Interviewer: How does a small helical binder cover an oily patch while satisfying the charged side chains and exposed backbone around it? That is the problem posed by this CBS domain-containing protein from Aeropyrum.

The target sequence is: MYSAYKSIDAAVKPLTAAPQTPVREVVKMMYTQGKSAAVVVDQDNRPIGIFTERDVVRVVATGGDLDAPVEEYMTRNPVAVRDNESLTKALALMIEHRVRHLPVVDQEGKLVGIITASSITEVLKRYKEEVGELE

The starting minibinder is: SKKKIVKKALKALLEALDKLEDGDDDFDDDILIELAKDIADQSNEDSKKIVKRLANMPKPDAIELALEIIFEFIENQ

Predicted structure:
Amino acid sequence: MYSAYKSIDAAVKPLTAAPQTPVREVVKMMYTQGKSAAVVVDQDNRPIGIFTERDVVRVVATGGDLDAPVEEYMTRNPVAVRDNESLTKALALMIEHRVRHLPVVDQEGKLVGIITASSITEVLKRYKEEVGELE
Amino acid sequence: SKKKIVKKALKALLEALDKLEDGDDDFDDDILIELAKDIADQSNEDSKKIVKRLANMPKPDAIELALEIIFEFIENQ
Repeated sequence: MYSAYKSIDAAVKPLTAAPQTPVREVVKMMYTQGKSAAVVVDQDNRPIGIFTERDVVRVVATGGDLDAPVEEYMTRNPVAVRDNESLTKALALMIEHRVRHLPVVDQEGKLVGIITASSITEVLKRYKEEVGELE
Repeated sequence: SKKKIVKKALKALLEALDKLEDGDDDFDDDILIELAKDIADQSNEDSKKIVKRLANMPKPDAIELALEIIFEFIENQ
């Protein structure tokens, strides 16, 4: 095993939405739960899209319909990582694909978490404190 | 020293994450690759082979290998 850290170690609880959920409702959930993205899932809890704060800006800036289903505006087939893959792989994917949110899936492709730049940062900060490099 | 290198590695990773969080595409991926080369040079007799690999592989693959080297180095301190 290379790194001791797996993708699941940096995963946080995702906000999810059904594809037919109106954009207005998704945005409200993002605001009230303090989440910068919602993972759009099918009936089997498999990611089919992602809808981010950047997408909210785009919908508003282009005069989009806030009462339309989120599937109309989501990014389809988002880049994802398996829960047993290394945190290194997750960060490499985020850099390569220039994404700030990376869904984490299990062996069946079901959503189990989300990795963000902030969640990786928190892992690194805890490691830094444990190593004692910063008294 | 090894402490200086660990601090440099953590700083580079945190800076990459800050750039990613801000949506700033100006981050120079070569910084991670060069840091991995420096770590490899200090750590083993196969360093020349690793440095050649990093220089000759496609950038996405080089970034992933560089991150593996950096994370493994930090973890083994």

Designer: Its helices 1 and 4 lay hydrophobic side chains against the target's helices, with polar residues at the margins. Every structure and outcome here is a computed prediction, with no affinity measured. Each mutant is compared with the baseline, the best design so far, and mutations always refer to the binder.

Interviewer: What does L10I do?

Designer: The prediction is essentially level, so the baseline stays. In helix 1, leucine rests against the target's K128; isoleucine keeps that contact and adds Y127. The binder's E68 loses its hydrogen bond to target S86. Either aliphatic shape seems acceptable here.

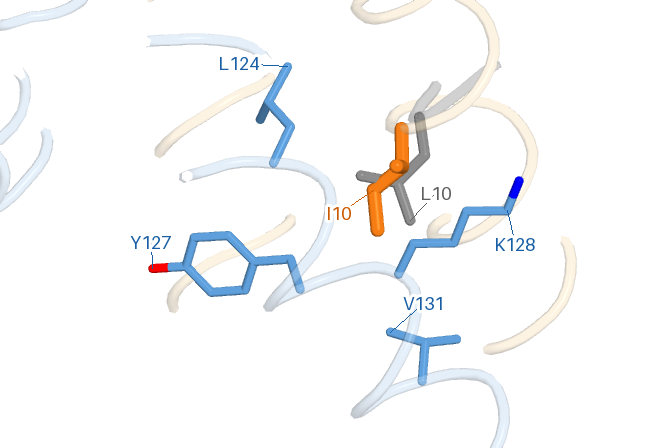
L10I near target L124, Y127, K128 and V131, with the old side chain gray, the new one orange and target residues blue. Only one of the repeated predictions is pictured each time, with dashes for its possible hydrogen bonds; the description keeps to bonds found in a majority of the models.

Interviewer: And K7L+L67I?

Designer: That pair gives a predicted loss. L7 reaches the target's V131, where lysine had no lasting partner. In helix 4, I67 keeps target L91 and A92 but trades T88 for I95, and the binder's E68 and E75 lose some contacts. Branching near the backbone may shift this helix, though either mutation could be responsible.

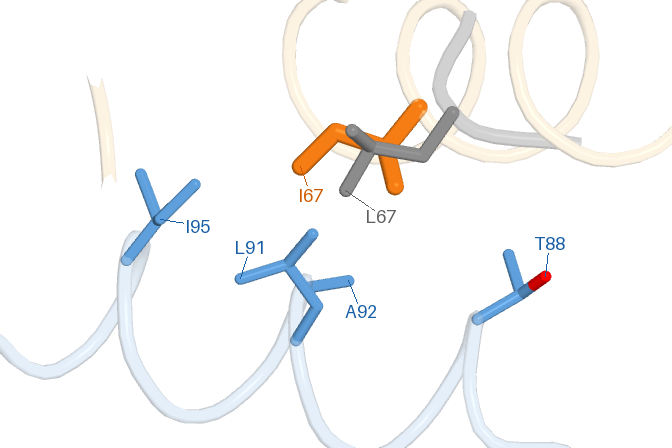
L67I beside target T88, L91, A92 and I95.

Interviewer: What about L13F+E64L?

Designer: A large predicted loss, with no reliable bound arrangement. Previously L13 met the target's L124, and E64 its A92. An aromatic ring might crowd helix 1, or helix 4 might miss its glutamate; the model cannot say which.

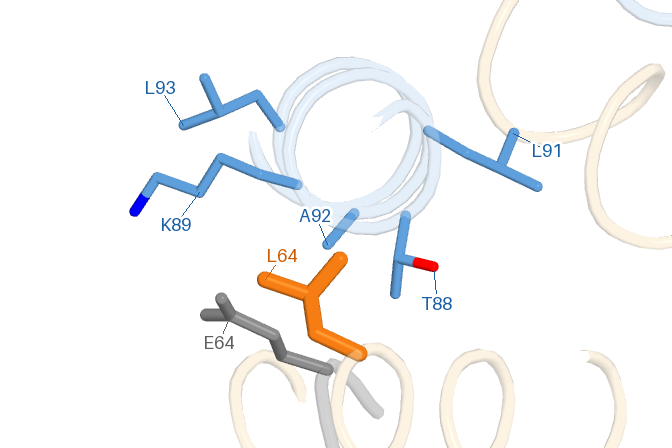
E64L laid onto the earlier pose, near target T88, K89, L91, A92 and L93.

Interviewer: How does I63V+E64V fare?

Designer: The predicted loss is large. Both sit in helix 4, where I63 touched the target's I95 and E64 its A92. V63 has no consistent partner and V64 only grazes A92. Shortening both together may leave this end of the helix poorly supported.

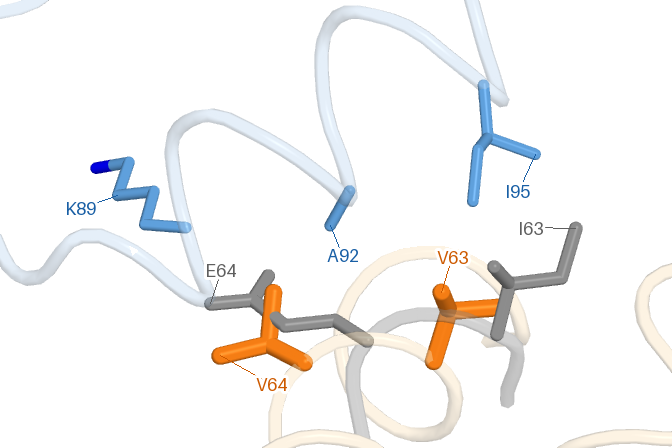
I63V+E64V with target K89, A92 and I95.

Interviewer: What happens with E75Y?

Designer: It brings a predicted loss. Near the end of helix 4, glutamate hydrogen-bonds to the target's S3 and the backbone of A4. Tyrosine still lies along that segment and adds Y127, including a backbone hydrogen bond, but gives up the original bonds. The ring apparently cannot replace a well-placed carboxylate.

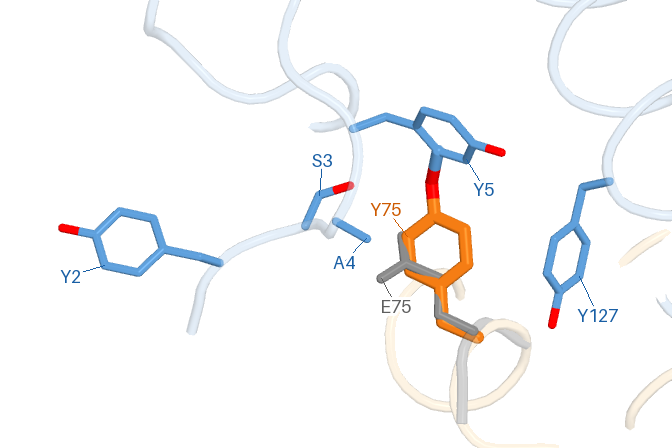
E75Y among target Y2, S3, A4, Y5 and Y127.

Interviewer: And L10H?

Designer: Here the model gives a large loss. Histidine retains the target's K128 and hydrogen-bonds to the backbone of L124, while the binder's F71 loses target L91. Since isoleucine is tolerated, a polar ring probably suits this spot less well than an aliphatic chain.

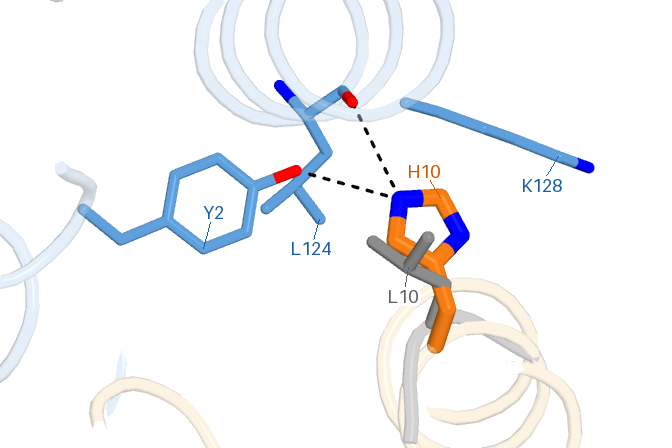
L10H with target Y2, L124 and K128.

Interviewer: What comes of V6K+E72T?

Designer: A large predicted gain, and this becomes the baseline. Neither original residue had a steady partner. In helix 1, K6 forms a salt bridge with the target's E130 and leans on V131. In helix 4, T72 touches target M1 and hydrogen-bonds to the backbone of S3. The binder's K7 and K11 also engage the target's C-terminal backbone. Securing both ends of the target chain plausibly helps, but neither mutation can take sole credit.

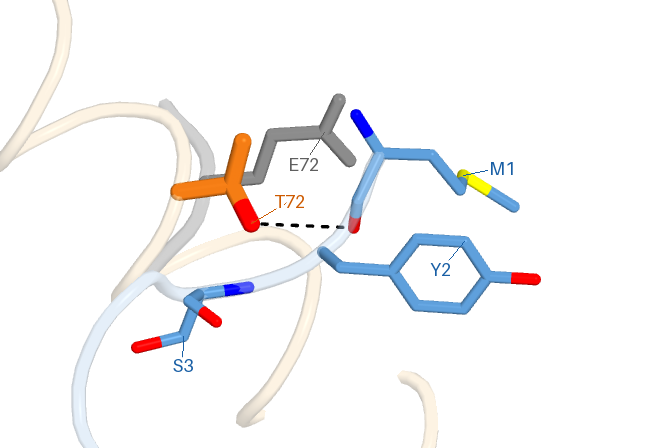
E72T next to target M1, Y2 and S3.

Interviewer: From there, what does K7F+E64L do?

Designer: It produces a large predicted loss. In this baseline, K7 contacts the target's V131, L134 and E133 backbone, while E64 forms a salt bridge with its K89. F7 holds none of those, and L64 turns up against target M94 and A117, suggesting the binder has moved. K6 loses its salt bridge too. These exposed positions may need their polar character.

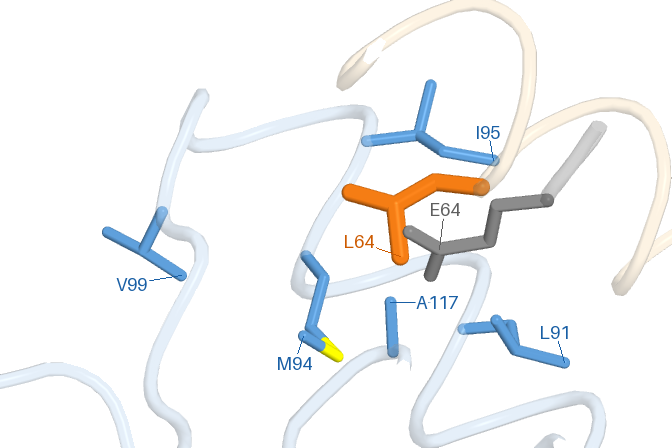
E64L with the old binder laid onto the new pose, near target L91, M94, I95, V99 and A117.

Interviewer: And L10I+E68D?

Designer: The result is a predicted loss. L10 now lies against the target's L124, Y127 and K128, and I10 keeps none steadily. In helix 4, E68 hydrogen-bonds to target T88 and the S3 backbone, whereas D68 merely touches Y2. Aspartate may be too short, but isoleucine's earlier tolerance need not hold in this baseline.

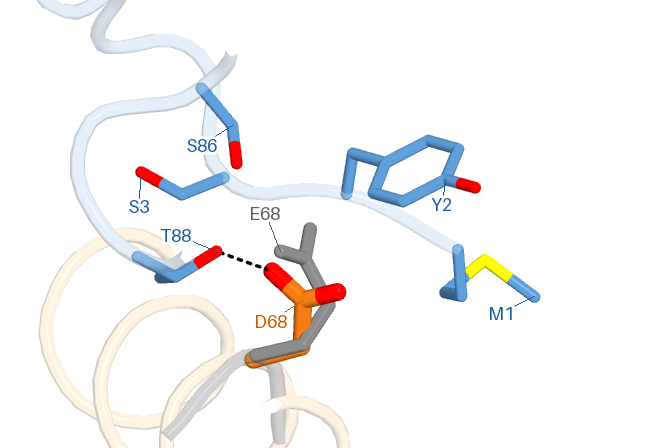
E68D with target M1, Y2, S3, S86 and T88.

Interviewer: What about G23E?

Designer: No appreciable predicted change, so it is not kept. This loop glycine only brushes the target's R54 and R100. Glutamate forms a salt bridge with R54 and rests against R100. The cost of shedding water or losing glycine's flexibility may offset that attraction.

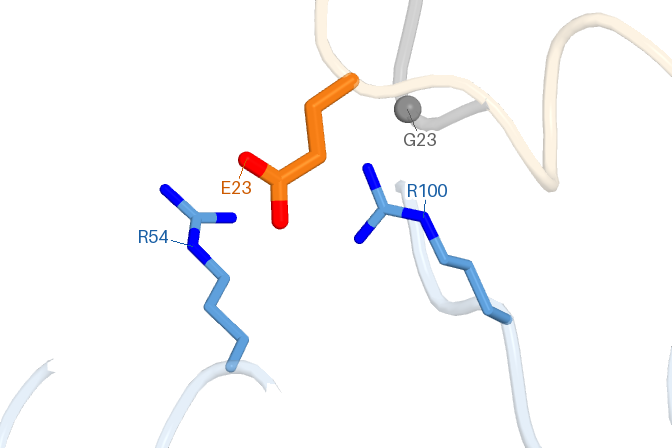
G23E beside target R54 and R100.

Interviewer: And L17V+G23E?

Designer: Together they give a predicted loss. In helix 1, L17 nestles among the target's L91, A117, I120 and T121; valine loses T121. E23 pairs with both target arginines. Because G23E alone is neutral, the likely cause is valine underfilling this hydrophobic site.

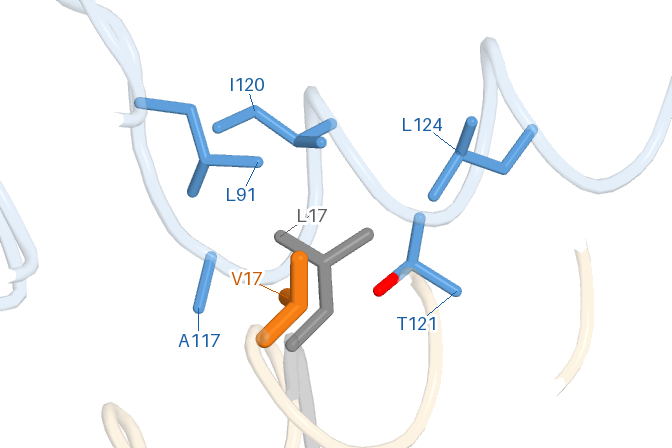
L17V among target L91, A117, I120, T121 and L124.

Interviewer: How does L14I+E21D compare?

Designer: It comes out as a predicted loss. Along helix 1, L14 covers the target's L124 and K128, while isoleucine scarcely reaches K128. D21 preserves glutamate's contact with target A117 and its backbone hydrogen bond to R100. That points toward position 14, without isolating it.

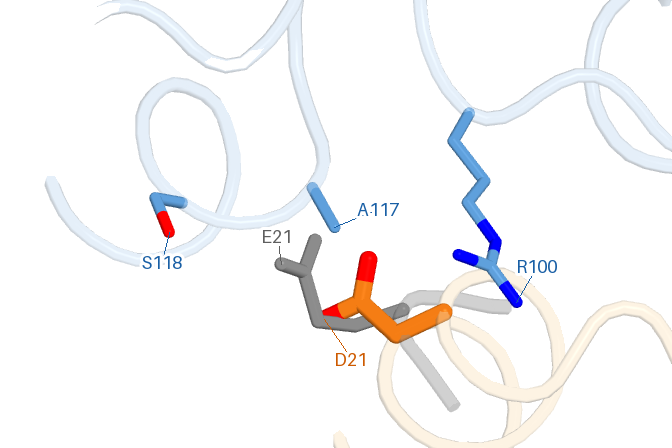
E21D near target R100, A117 and S118.

Interviewer: What does L17P do?

Designer: The predicted loss is large, and the complex cannot be placed with confidence. Proline removes the leucine that filled the site around target L91 and I120. It also lacks a backbone NH, so it probably distorts helix 1.

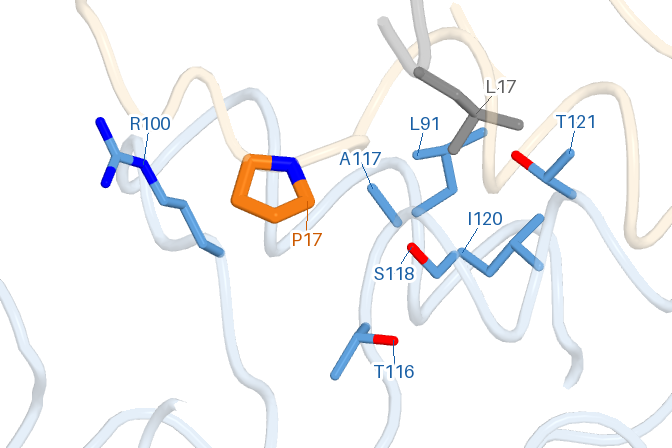
L17P laid onto the earlier pose, with target L91, R100, T116, A117, S118, I120 and T121.

Interviewer: And I63T?

Designer: That is a predicted gain, carried forward into the baseline. Threonine touches the target's I95 just as isoleucine did. The binder's D29 now meets I95 too, while E64 loses its salt bridge to target K89. The contacts do not clearly explain the improvement.

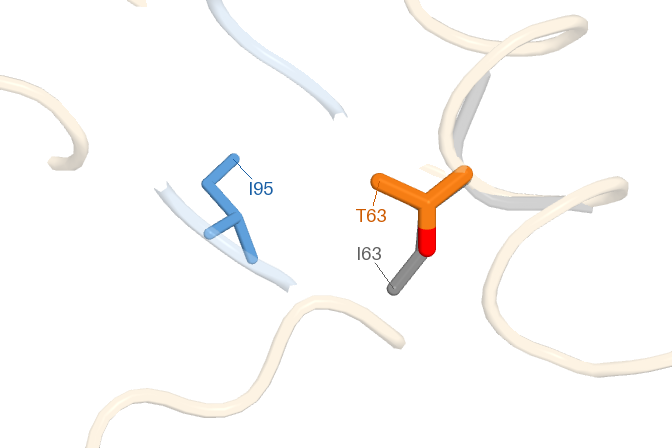
I63T beside target I95.

Interviewer: What follows from K11R+E75D?

Designer: A large loss is predicted. In helix 1, K11 hydrogen-bonds to the backbone of target E135, which arginine hardly contacts. D75 keeps the bond to the target's A4 backbone and adds one to Y127, but loses S3 and Y5. Both charges are preserved, so length and geometry probably matter.

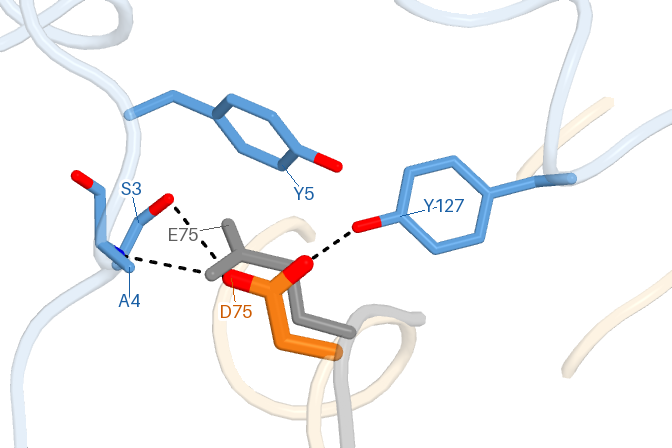
E75D with target S3, A4, Y5 and Y127.

Interviewer: And L67K+I69K?

Designer: This mutant shows a large predicted loss and no trustworthy docking. L67 sat against the target's T88, L91 and A92, an unwelcoming place for a charge. I69 had no regular target contact, but changing it could disturb the binder's own fold.

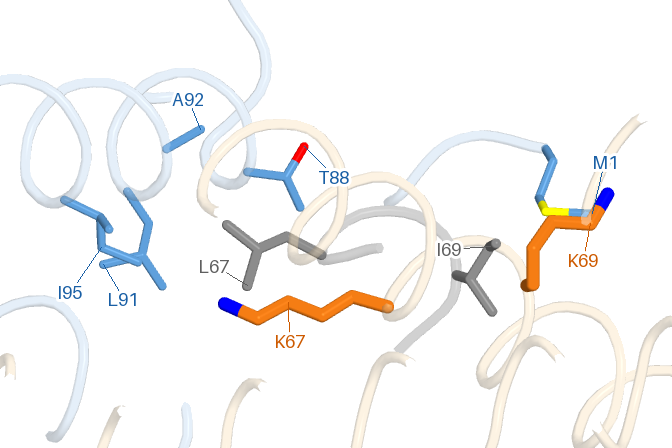
L67K+I69K laid onto the earlier pose, near target M1, T88, L91, A92 and I95.

Interviewer: Which design comes out best overall?

Designer: The one carrying V6K+I63T+E72T, with a large predicted gain over the start and a confidently modelled interface.

Its sequence is: SKKKIKKKALKALLEALDKLEDGDDDFDDDILIELAKDIADQSNEDSKKIVKRLANMPKPDATELALEIIFTFIENQ

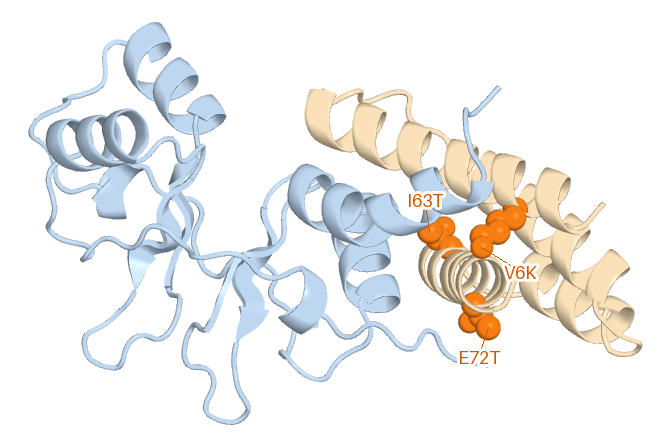
The final complex, with the target pale blue, the binder pale orange and side chains differing from the start as orange spheres.

Interviewer: So what does this target want from a binder?

Designer: The predictions favor a hydrophobic center with precisely placed polar edges. The binder's L10, L13, L14, L17, L20, L67 and F71 cover the target surface around L91, M94, I120 and L124. Leucine's reach seems especially useful at 17, while position 63 does better with the smaller, polar threonine.

At one edge, the favored design has lysines at 6, 7 and 11 facing the target's C-terminal stretch. At the other, E68, T72 and E75 hydrogen-bond to its N-terminal segment. Glutamate is also worth keeping at 64, although the evidence there comes only from paired mutations.

The predictions argue against proline in helix 1, a polar ring at 10 and tyrosine at 75, and, less conclusively, against charge at 67 or shortening the edge glutamates. An extra salt bridge from loop position 23 brings no predicted benefit by itself.